Scientist: The target is a DUF2188 domain-containing protein from the Microgenomates group: MSKNNYWVSPSEEGWKAKREGAERAAGVFDSQKEAENFARNILQSRGGELITQNRQGEIRSKDTINSFDQCPPRDREN

The starting nanobody, numbered sequentially along its chain, is: EVQLVESGGGLVQPGGSLTLSCAASGFTDSSIRTAWYRQAPGKKRELVAGIYFEGGTKYMDSVKGRFTISRDNAKNSVYLQMNSLRAEDTAVYYCATTILKEVGSKNKIKELWGQGTLVTVSS

Backbone model:
């Protein structure tokens, strides 16, 4: 159970990816998918939770990252 | 622009060893991870091993204990030591690196791929 969680949230300039507890975002991206992709790449080393929020601060998803071969979800997985 | 060049592939007998190299031939200041993939004819590309800028490593189950990934930061190179090779390891091996790039006030994530190096394990 890792404390290396990342939060992805919208902002006025795009989508932030921020390590839990940090003061500053680790990156700001044009899209939610890019921000999540960045966070997944970081989390694959030691694991952790990827938490995505909407503009109202509500949690839209929480993903547990345990494998470095995890890619962003693909359309075909439905 | 970062370019990746794989080398070290070849023909080897079962039980033999090879060392693959992946050298970056450009600016690599934002690499998050580098990984080796392989693809045999008619099969899906599969992730073999990865190394992260923080030093962590991960391996697919079938190569654990046989393959070792390592990095030499001074040479901007990542290596895959492959021991106890088997026929099922025959594939084209690709290295890929994931970089975080600054574009204006924002970031982009980009995955760069090498051209591949062929490994053939045959009697």
């Amino acid at each position: 159970m890792s404390k290396n969680n990342y939060w992805v949230s919208p902002s006025e300039e795009g989508w932030k990816a921020k390590r839990e507890g940090a003061e500053r975002a680790a990156g700001v991206f044009d899209s939610q998918k890019e921000a999540e992709n960045f966070a997944r790449n970081i989390l694959q080393s030691r694991g952790g939770e990827l938490i995505t929020q909407n503009r109202q601060g509500e949690i839209r998803s929480k993903d547990t990252i345990n494998s470095f071969d995890q890619c962003p979800p693909r359309d075909r997985e439905n | 622009e970062v370019q990746l060049v794989e080398s070290g592939g070849g023909l080897v007998q079962p039980g033999g060893s090879l060392t693959l190299s992946c050298a970056a031939s450009g600016f690599t200041d934002s690499s998050i991870r580098t990984a080796w993939y392989r693809q045999a004819p008619g099969k899906k590309r599969e992730l073999v091993a990865g190394i992260y800028f923080e030093g962590g490593t991960k391996y697919m189950d079938s190569v654990k204990g046989r393959f070792t990934i390592s990095r030499d930061n001074a040479k901007n190179s990542v290596y895959l030591q492959m021991n106890s090779l088997r026929a099922e390891d025959t594939a084209v091996y690709y290295c890929a690196t994931t970089i975080l790039k600054e574009v204006g006030s924002k970031n982009k994530i980009k995955e760069l791929w090498g051209q591949g190096t062929l490994v053939t394990v045959s009697s």

Colleague: Every structure and binding outcome here comes from computation, not from experimental measurement.

Scientist: What does E54D do? The binder's Glu54, in CDR2, has no lasting contact with the target.

Colleague: It brings a predicted gain, and this variant becomes the incumbent, the design that mutations build on and are compared with. Asp54 hydrogen-bonds to target Ser45 and forms a salt bridge with Arg46. The charge is unchanged, so the shorter side chain probably just positions the carboxylate better.

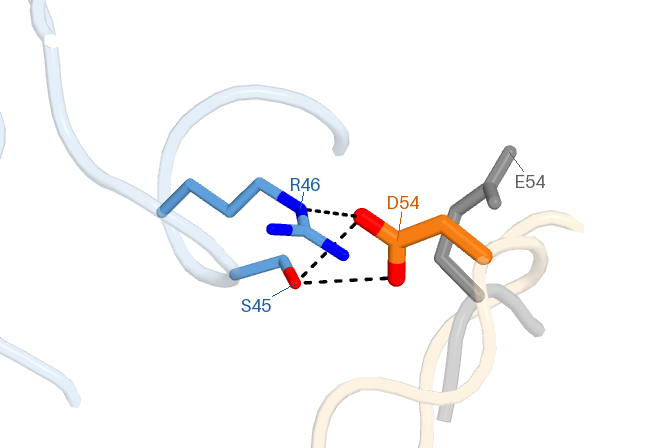
E54D beside target Ser45 and Arg46, with the old side chain in gray, the new one in orange and target residues in blue. The close-ups each come from a single predicted structure, whose polar contacts are dashed; the text follows the consensus of the predictions, so the two can differ.

Scientist: How about G56S, K58S and L100M? In CDR2, Gly56 grazes target Ser45, and Lys58 lies against Ser45 and Phe68. In CDR3, Leu100 rests on target Phe29 and Phe38.

Colleague: Predicted affinity falls, so the incumbent stays. Ser56 and Met100 keep the old partners, but Ser58 reaches only target Phe68. New hydrogen bonds form to target Asn41, while binder Tyr52 and Asp54 lose theirs to Gln44 and Ser45. A looser CDR2 may be responsible, though no mutation is isolated.

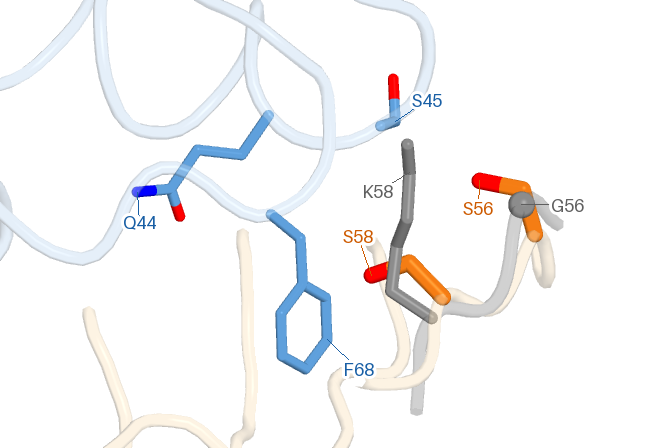
K58S and G56S with target Gln44, Ser45 and Phe68.

Scientist: What if K58S comes with I32F and R33G in CDR1? Ile32 sits against Phe38, Asn41 and Ile42 on the target's helix, and Arg33 brushes target Asn41, Gln44 and Cys71.

Colleague: That is a large predicted loss. The nanobody cannot be placed reliably, so there are no new contacts to interpret. Adding bulk against the helix while removing long, basic side chains could spoil the fit in several ways.

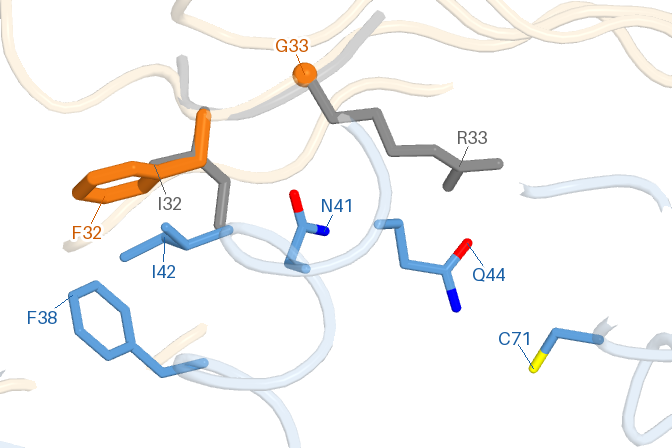
I32F and R33G with target Phe38, Asn41, Ile42, Gln44 and Cys71.

Scientist: And D54N with Y59R? Asp54 engages target Ser45 and Arg46, while Tyr59, also in CDR2, only skims target Phe68.

Colleague: The pair comes out far behind in the prediction, with no dependable binding arrangement. Removing an acid and adding a base may make CDR2 less suited to target Arg46, but this variant cannot apportion the blame.

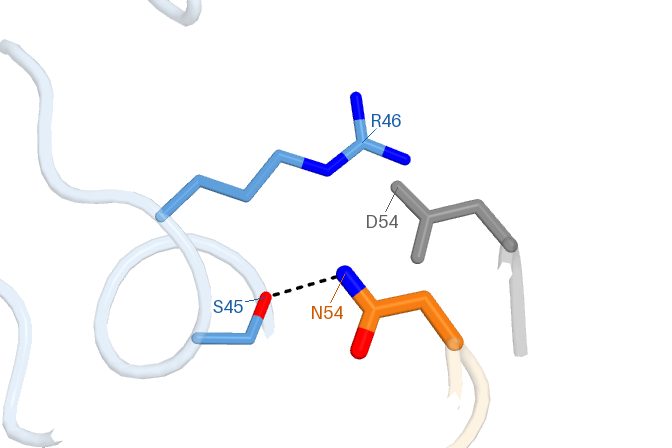
D54N with target Ser45 and Arg46.

Scientist: In CDR3, what happens with I99Y and I109L? Ile99 has no consistent partner, and Ile109 leans on target Phe29, Asn37 and Phe38.

Colleague: Predicted affinity rises, and both join Asp54 in the incumbent. Tyr99 hydrogen-bonds to Glu77 in the target's tail. Leu109 packs against target Glu34, Asn37, Phe38 and Pro73, and its backbone hydrogen-bonds to Glu34, although binder Lys108 loses its salt bridge there. Tyrosine's far-reaching hydroxyl, leucine's different branching or both could account for the gain.

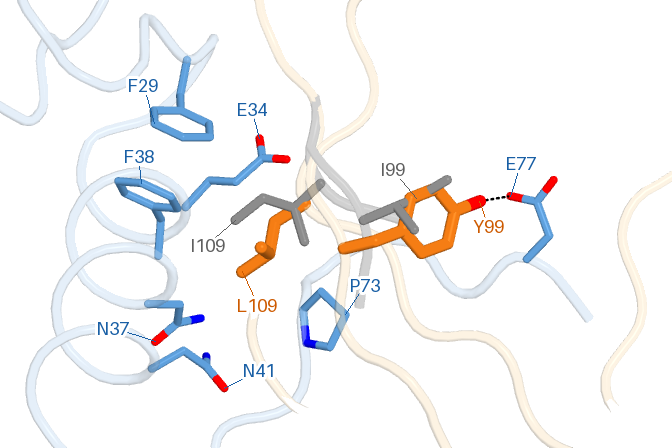
I109L and I99Y among target residues including Glu34, Asn37, Phe38, Pro73 and Glu77.

Scientist: Consider R33S, N107E and K108N. Arg33 now hydrogen-bonds to target Gln44 and the Asp69 backbone. In CDR3, Asn107 bonds to the backbone of target Val28 and touches Phe29, while Lys108 forms a salt bridge with target Asp30.

Colleague: They are predicted to be strongly deleterious, and no trustworthy complex emerges. Each mutation makes the binder more negative near acidic parts of the target, so charge is a plausible cause.

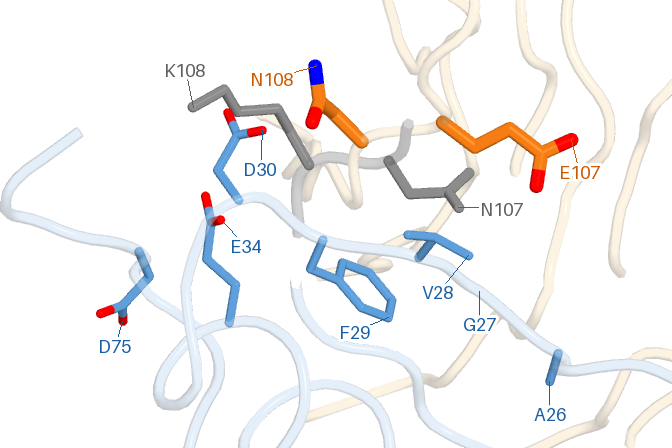
N107E and K108N with target residues including Val28, Phe29, Asp30 and Glu34.

Scientist: What about N107S alone, changing that same asparagine beside the target's strand?

Colleague: It is predicted to be neutral, and the incumbent keeps Asn107. Ser107 preserves the hydrogen bonding to target Val28 and lies against Gly27 and Phe29. Part of this pairing runs from backbone to backbone, which probably explains why another small polar residue serves.

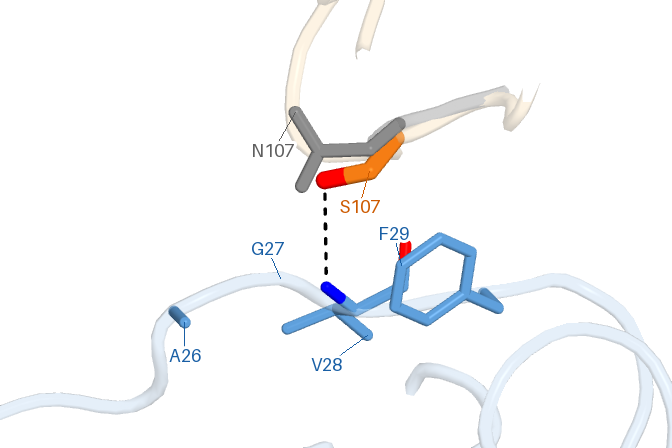
N107S with target Ala26, Gly27, Val28 and Phe29.

Scientist: How do I32F and K58H fare? Ile32 still meets target Phe38, Asn41 and Ile42, and Lys58 spans target Ser45 and Phe68.

Colleague: Predicted affinity falls sharply. Phe32 touches the same residues, but His58 retains only target Phe68. The nanobody shifts, and its Arg33 and Tyr52 lose their hydrogen bonds to target Gln44, though Lys108 regains the bridge to Glu34. The bulky phenyl ring may displace the binder, or histidine may lack lysine's reach.

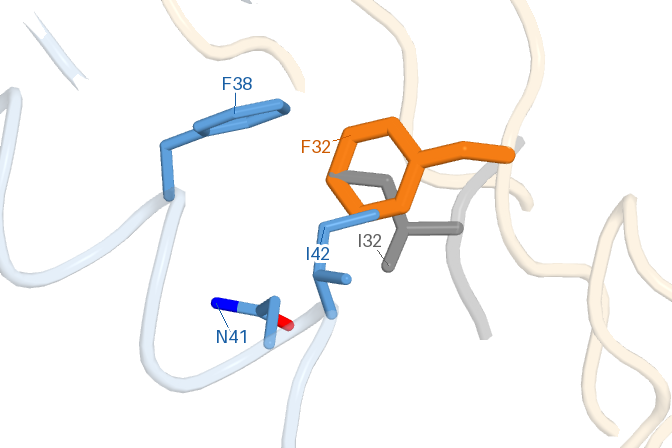
I32F with target Phe38, Asn41 and Ile42.

Scientist: What does D54N do by itself, given Asp54's hydrogen bond to target Ser45 and salt bridge with Arg46?

Colleague: It gives a predicted loss. Asn54 keeps the hydrogen bond but not the salt bridge. Since the side chains are similar in size, this points to the charge. The earlier glutamate suggests that length matters too, and the larger drop alongside Y59R suggests that mutation carries its own cost.

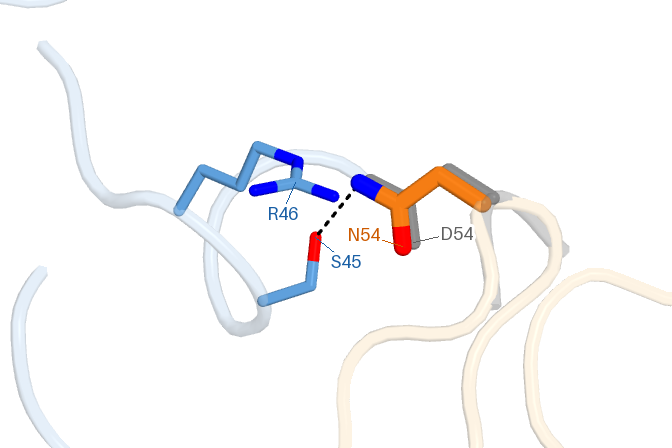
D54N beside target Ser45 and Arg46.

Scientist: Take L109V and K110R. Leu109 contacts target Glu34, Asn37, Phe38 and Pro73, and its CDR3 neighbor Lys110 forms a salt bridge with target Glu77.

Colleague: This variant comes out behind in the prediction. Val109 touches just target Phe29 and Phe38, without the backbone bond to Glu34, and Arg110 finds no stable partner. Both mutations preserve chemical class, so shape and reach are the likely issue.

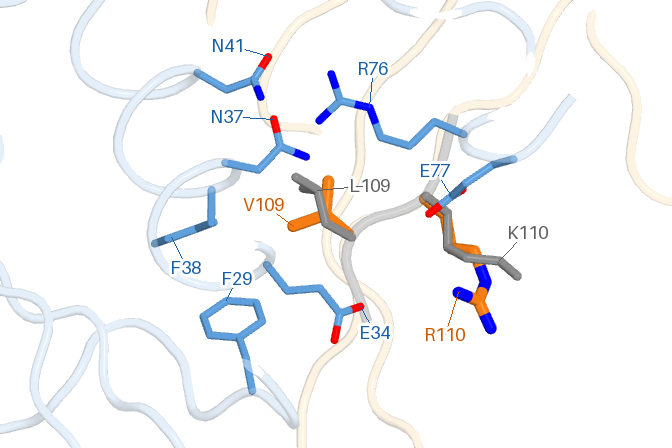
L109V and K110R with target residues including Phe29, Glu34, Asn37, Phe38 and Glu77.

Scientist: And G50W with K58T, in CDR2? Gly50 makes only glancing contact with target Phe68, which Lys58 touches along with Ser45.

Colleague: Together they are predicted to be deleterious. Trp50 and Thr58 both lie against target Phe68, but Thr58 misses Ser45. The binder moves, its Arg33 gaining a hydrogen bond to target Asn41 and its Leu109 no longer packing against Glu34. Making room for tryptophan or shortening lysine may cost more than the new contacts return.

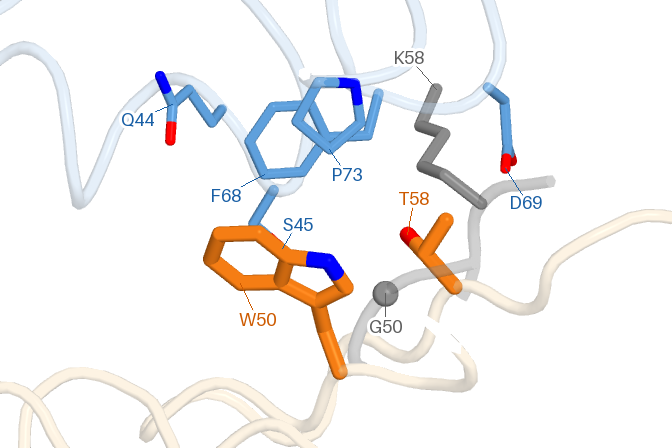
K58T and G50W with target Gln44, Ser45, Phe68, Asp69 and Pro73.

Scientist: What follows from R33D alone? It replaces the arginine bonded to target Gln44 and the Asp69 backbone.

Colleague: A large predicted loss follows, leaving the binder's placement uncertain. Aspartate is much shorter and cannot donate arginine's side-chain hydrogen bonds. Its negative charge may also be unwelcome near target Asp69.

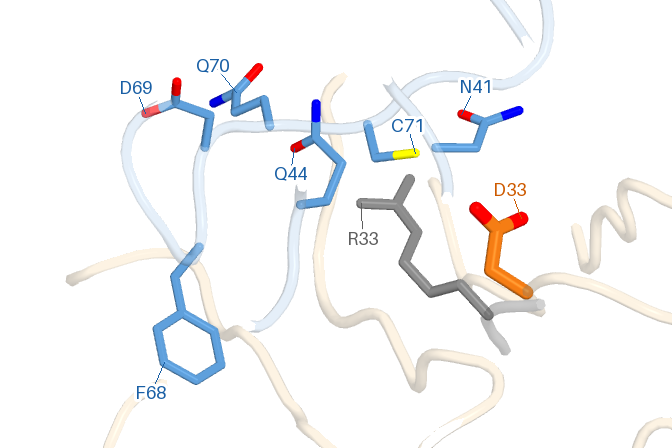
R33D with target residues including Asn41, Gln44, Phe68 and Asp69.

Scientist: Suppose that arginine changes through R33N, together with N107Y at the asparagine facing target Val28 and Phe29?

Colleague: Predicted affinity falls. Asn33 hydrogen-bonds to target Asn41 and touches Pro72. Tyr107 lies on target Gly27 and Phe29, holding Val28 only through the backbone pairing. The nanobody shifts, gaining framework contacts with target Pro73 and Asp75 while losing some with Ile42, Gln44 and Ser45. That looks like a poor trade of helix for tail, and either mutation could drive it.

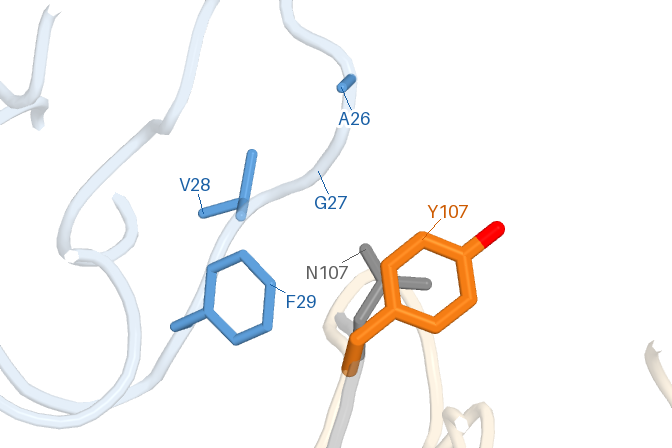
N107Y with target Ala26, Gly27, Val28 and Phe29.

Scientist: How about G55D, G56I and K110L? In CDR2, Gly55 has no regular partner and Gly56 grazes target Ser45. Lys110 has its salt bridge with target Glu77.

Colleague: The combination comes out ahead in the prediction, and all three enter the incumbent. Ile56 packs against target Ser45 and Arg46, and binder Lys58 gains a hydrogen bond to the Gln44 backbone. Asp55 makes no persistent contact, while Leu110 only brushes target Asp75 and Glu77. Fuller CDR2 packing may outweigh the lost salt bridge, but the mutations are not separated here.

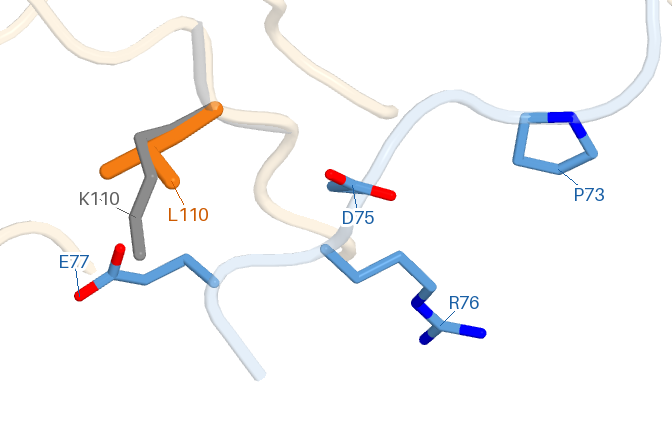
K110L with target Pro73, Asp75, Arg76 and Glu77.

Scientist: What about F53I with L110K? Phe53, in CDR2, rests on target Ile42, and Leu110 has that light contact with the tail.

Colleague: The result is a predicted loss. Neither Ile53 nor Lys110 holds a target contact, though binder Lys58 adds a hydrogen bond to the Ser45 backbone. Restoring lysine therefore does not restore its salt bridge. Losing the aromatic ring against target Ile42 is a plausible cause, although L110K may contribute.

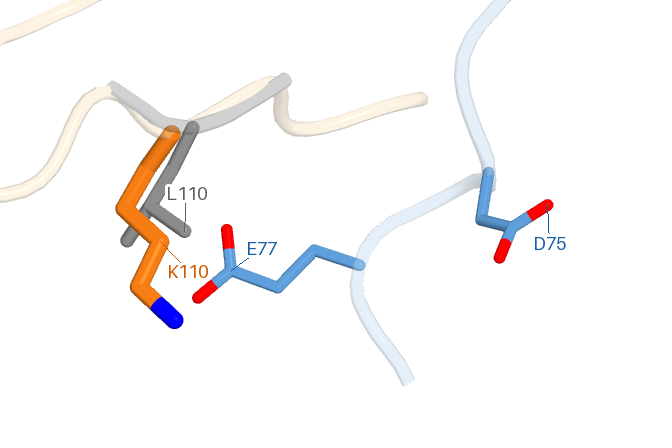
L110K with target Asp75 and Glu77.

Scientist: And I32V, at the isoleucine against target Phe38, Asn41 and Ile42?

Colleague: It is predicted to be deleterious. Val32 has the same partners, so the contacts do not explain the result. Being a carbon smaller, valine may fill the space less snugly.

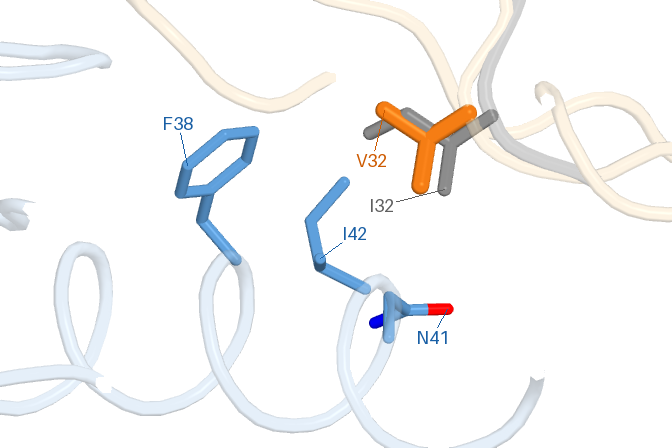
I32V with target Phe38, Asn41 and Ile42.

Scientist: Which variant ranks highest overall?

Colleague: The incumbent carrying E54D, G55D, G56I, I99Y, I109L and K110L. It comes out far ahead of the start in the prediction, with moderate confidence in its interface. Its sequence is: EVQLVESGGGLVQPGGSLTLSCAASGFTDSSIRTAWYRQAPGKKRELVAGIYFDDITKYMDSVKGRFTISRDNAKNSVYLQMNSLRAEDTAVYYCATTYLKEVGSKNKLLELWGQGTLVTVSS

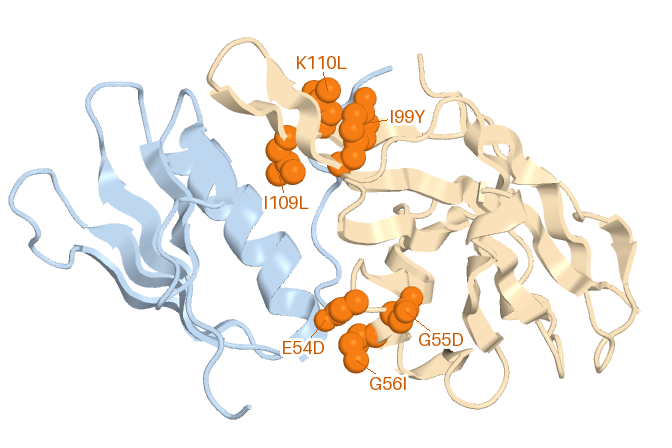
The whole final complex, with the target pale blue, the binder pale orange and side chains that differ from the start as orange spheres.

Scientist: What does this target want from a binder?

Colleague: The predictions favor well-fitted hydrophobic side chains along the target's helix: binder Ile32, Leu100 and Leu109 around Phe38, and binder Phe53 on Ile42. At the helix's end, they favor a short acid at binder position 54 facing target Arg46. Nearby, binder Ile56 supplies packing, while Arg33, Tyr52 and Lys58 offer long hydrogen-bonding side chains to target Gln44.

The target's strand pairs with the binder's backbone at position 107, where asparagine and serine do about equally well, and binder Lys106 complements target Asp30. The target's tail meets the binder's Tyr99 hydroxyl and Glu111 backbone.

The predictions argue against an acid at binder position 33, neutralizing Asp54 or trimming Ile32. Variants that enlarge Ile32 or replace Lys58 also fall behind, though always with other mutations present. Above all, they disfavor adding contacts elsewhere at the expense of those with target Gln44 and Ser45.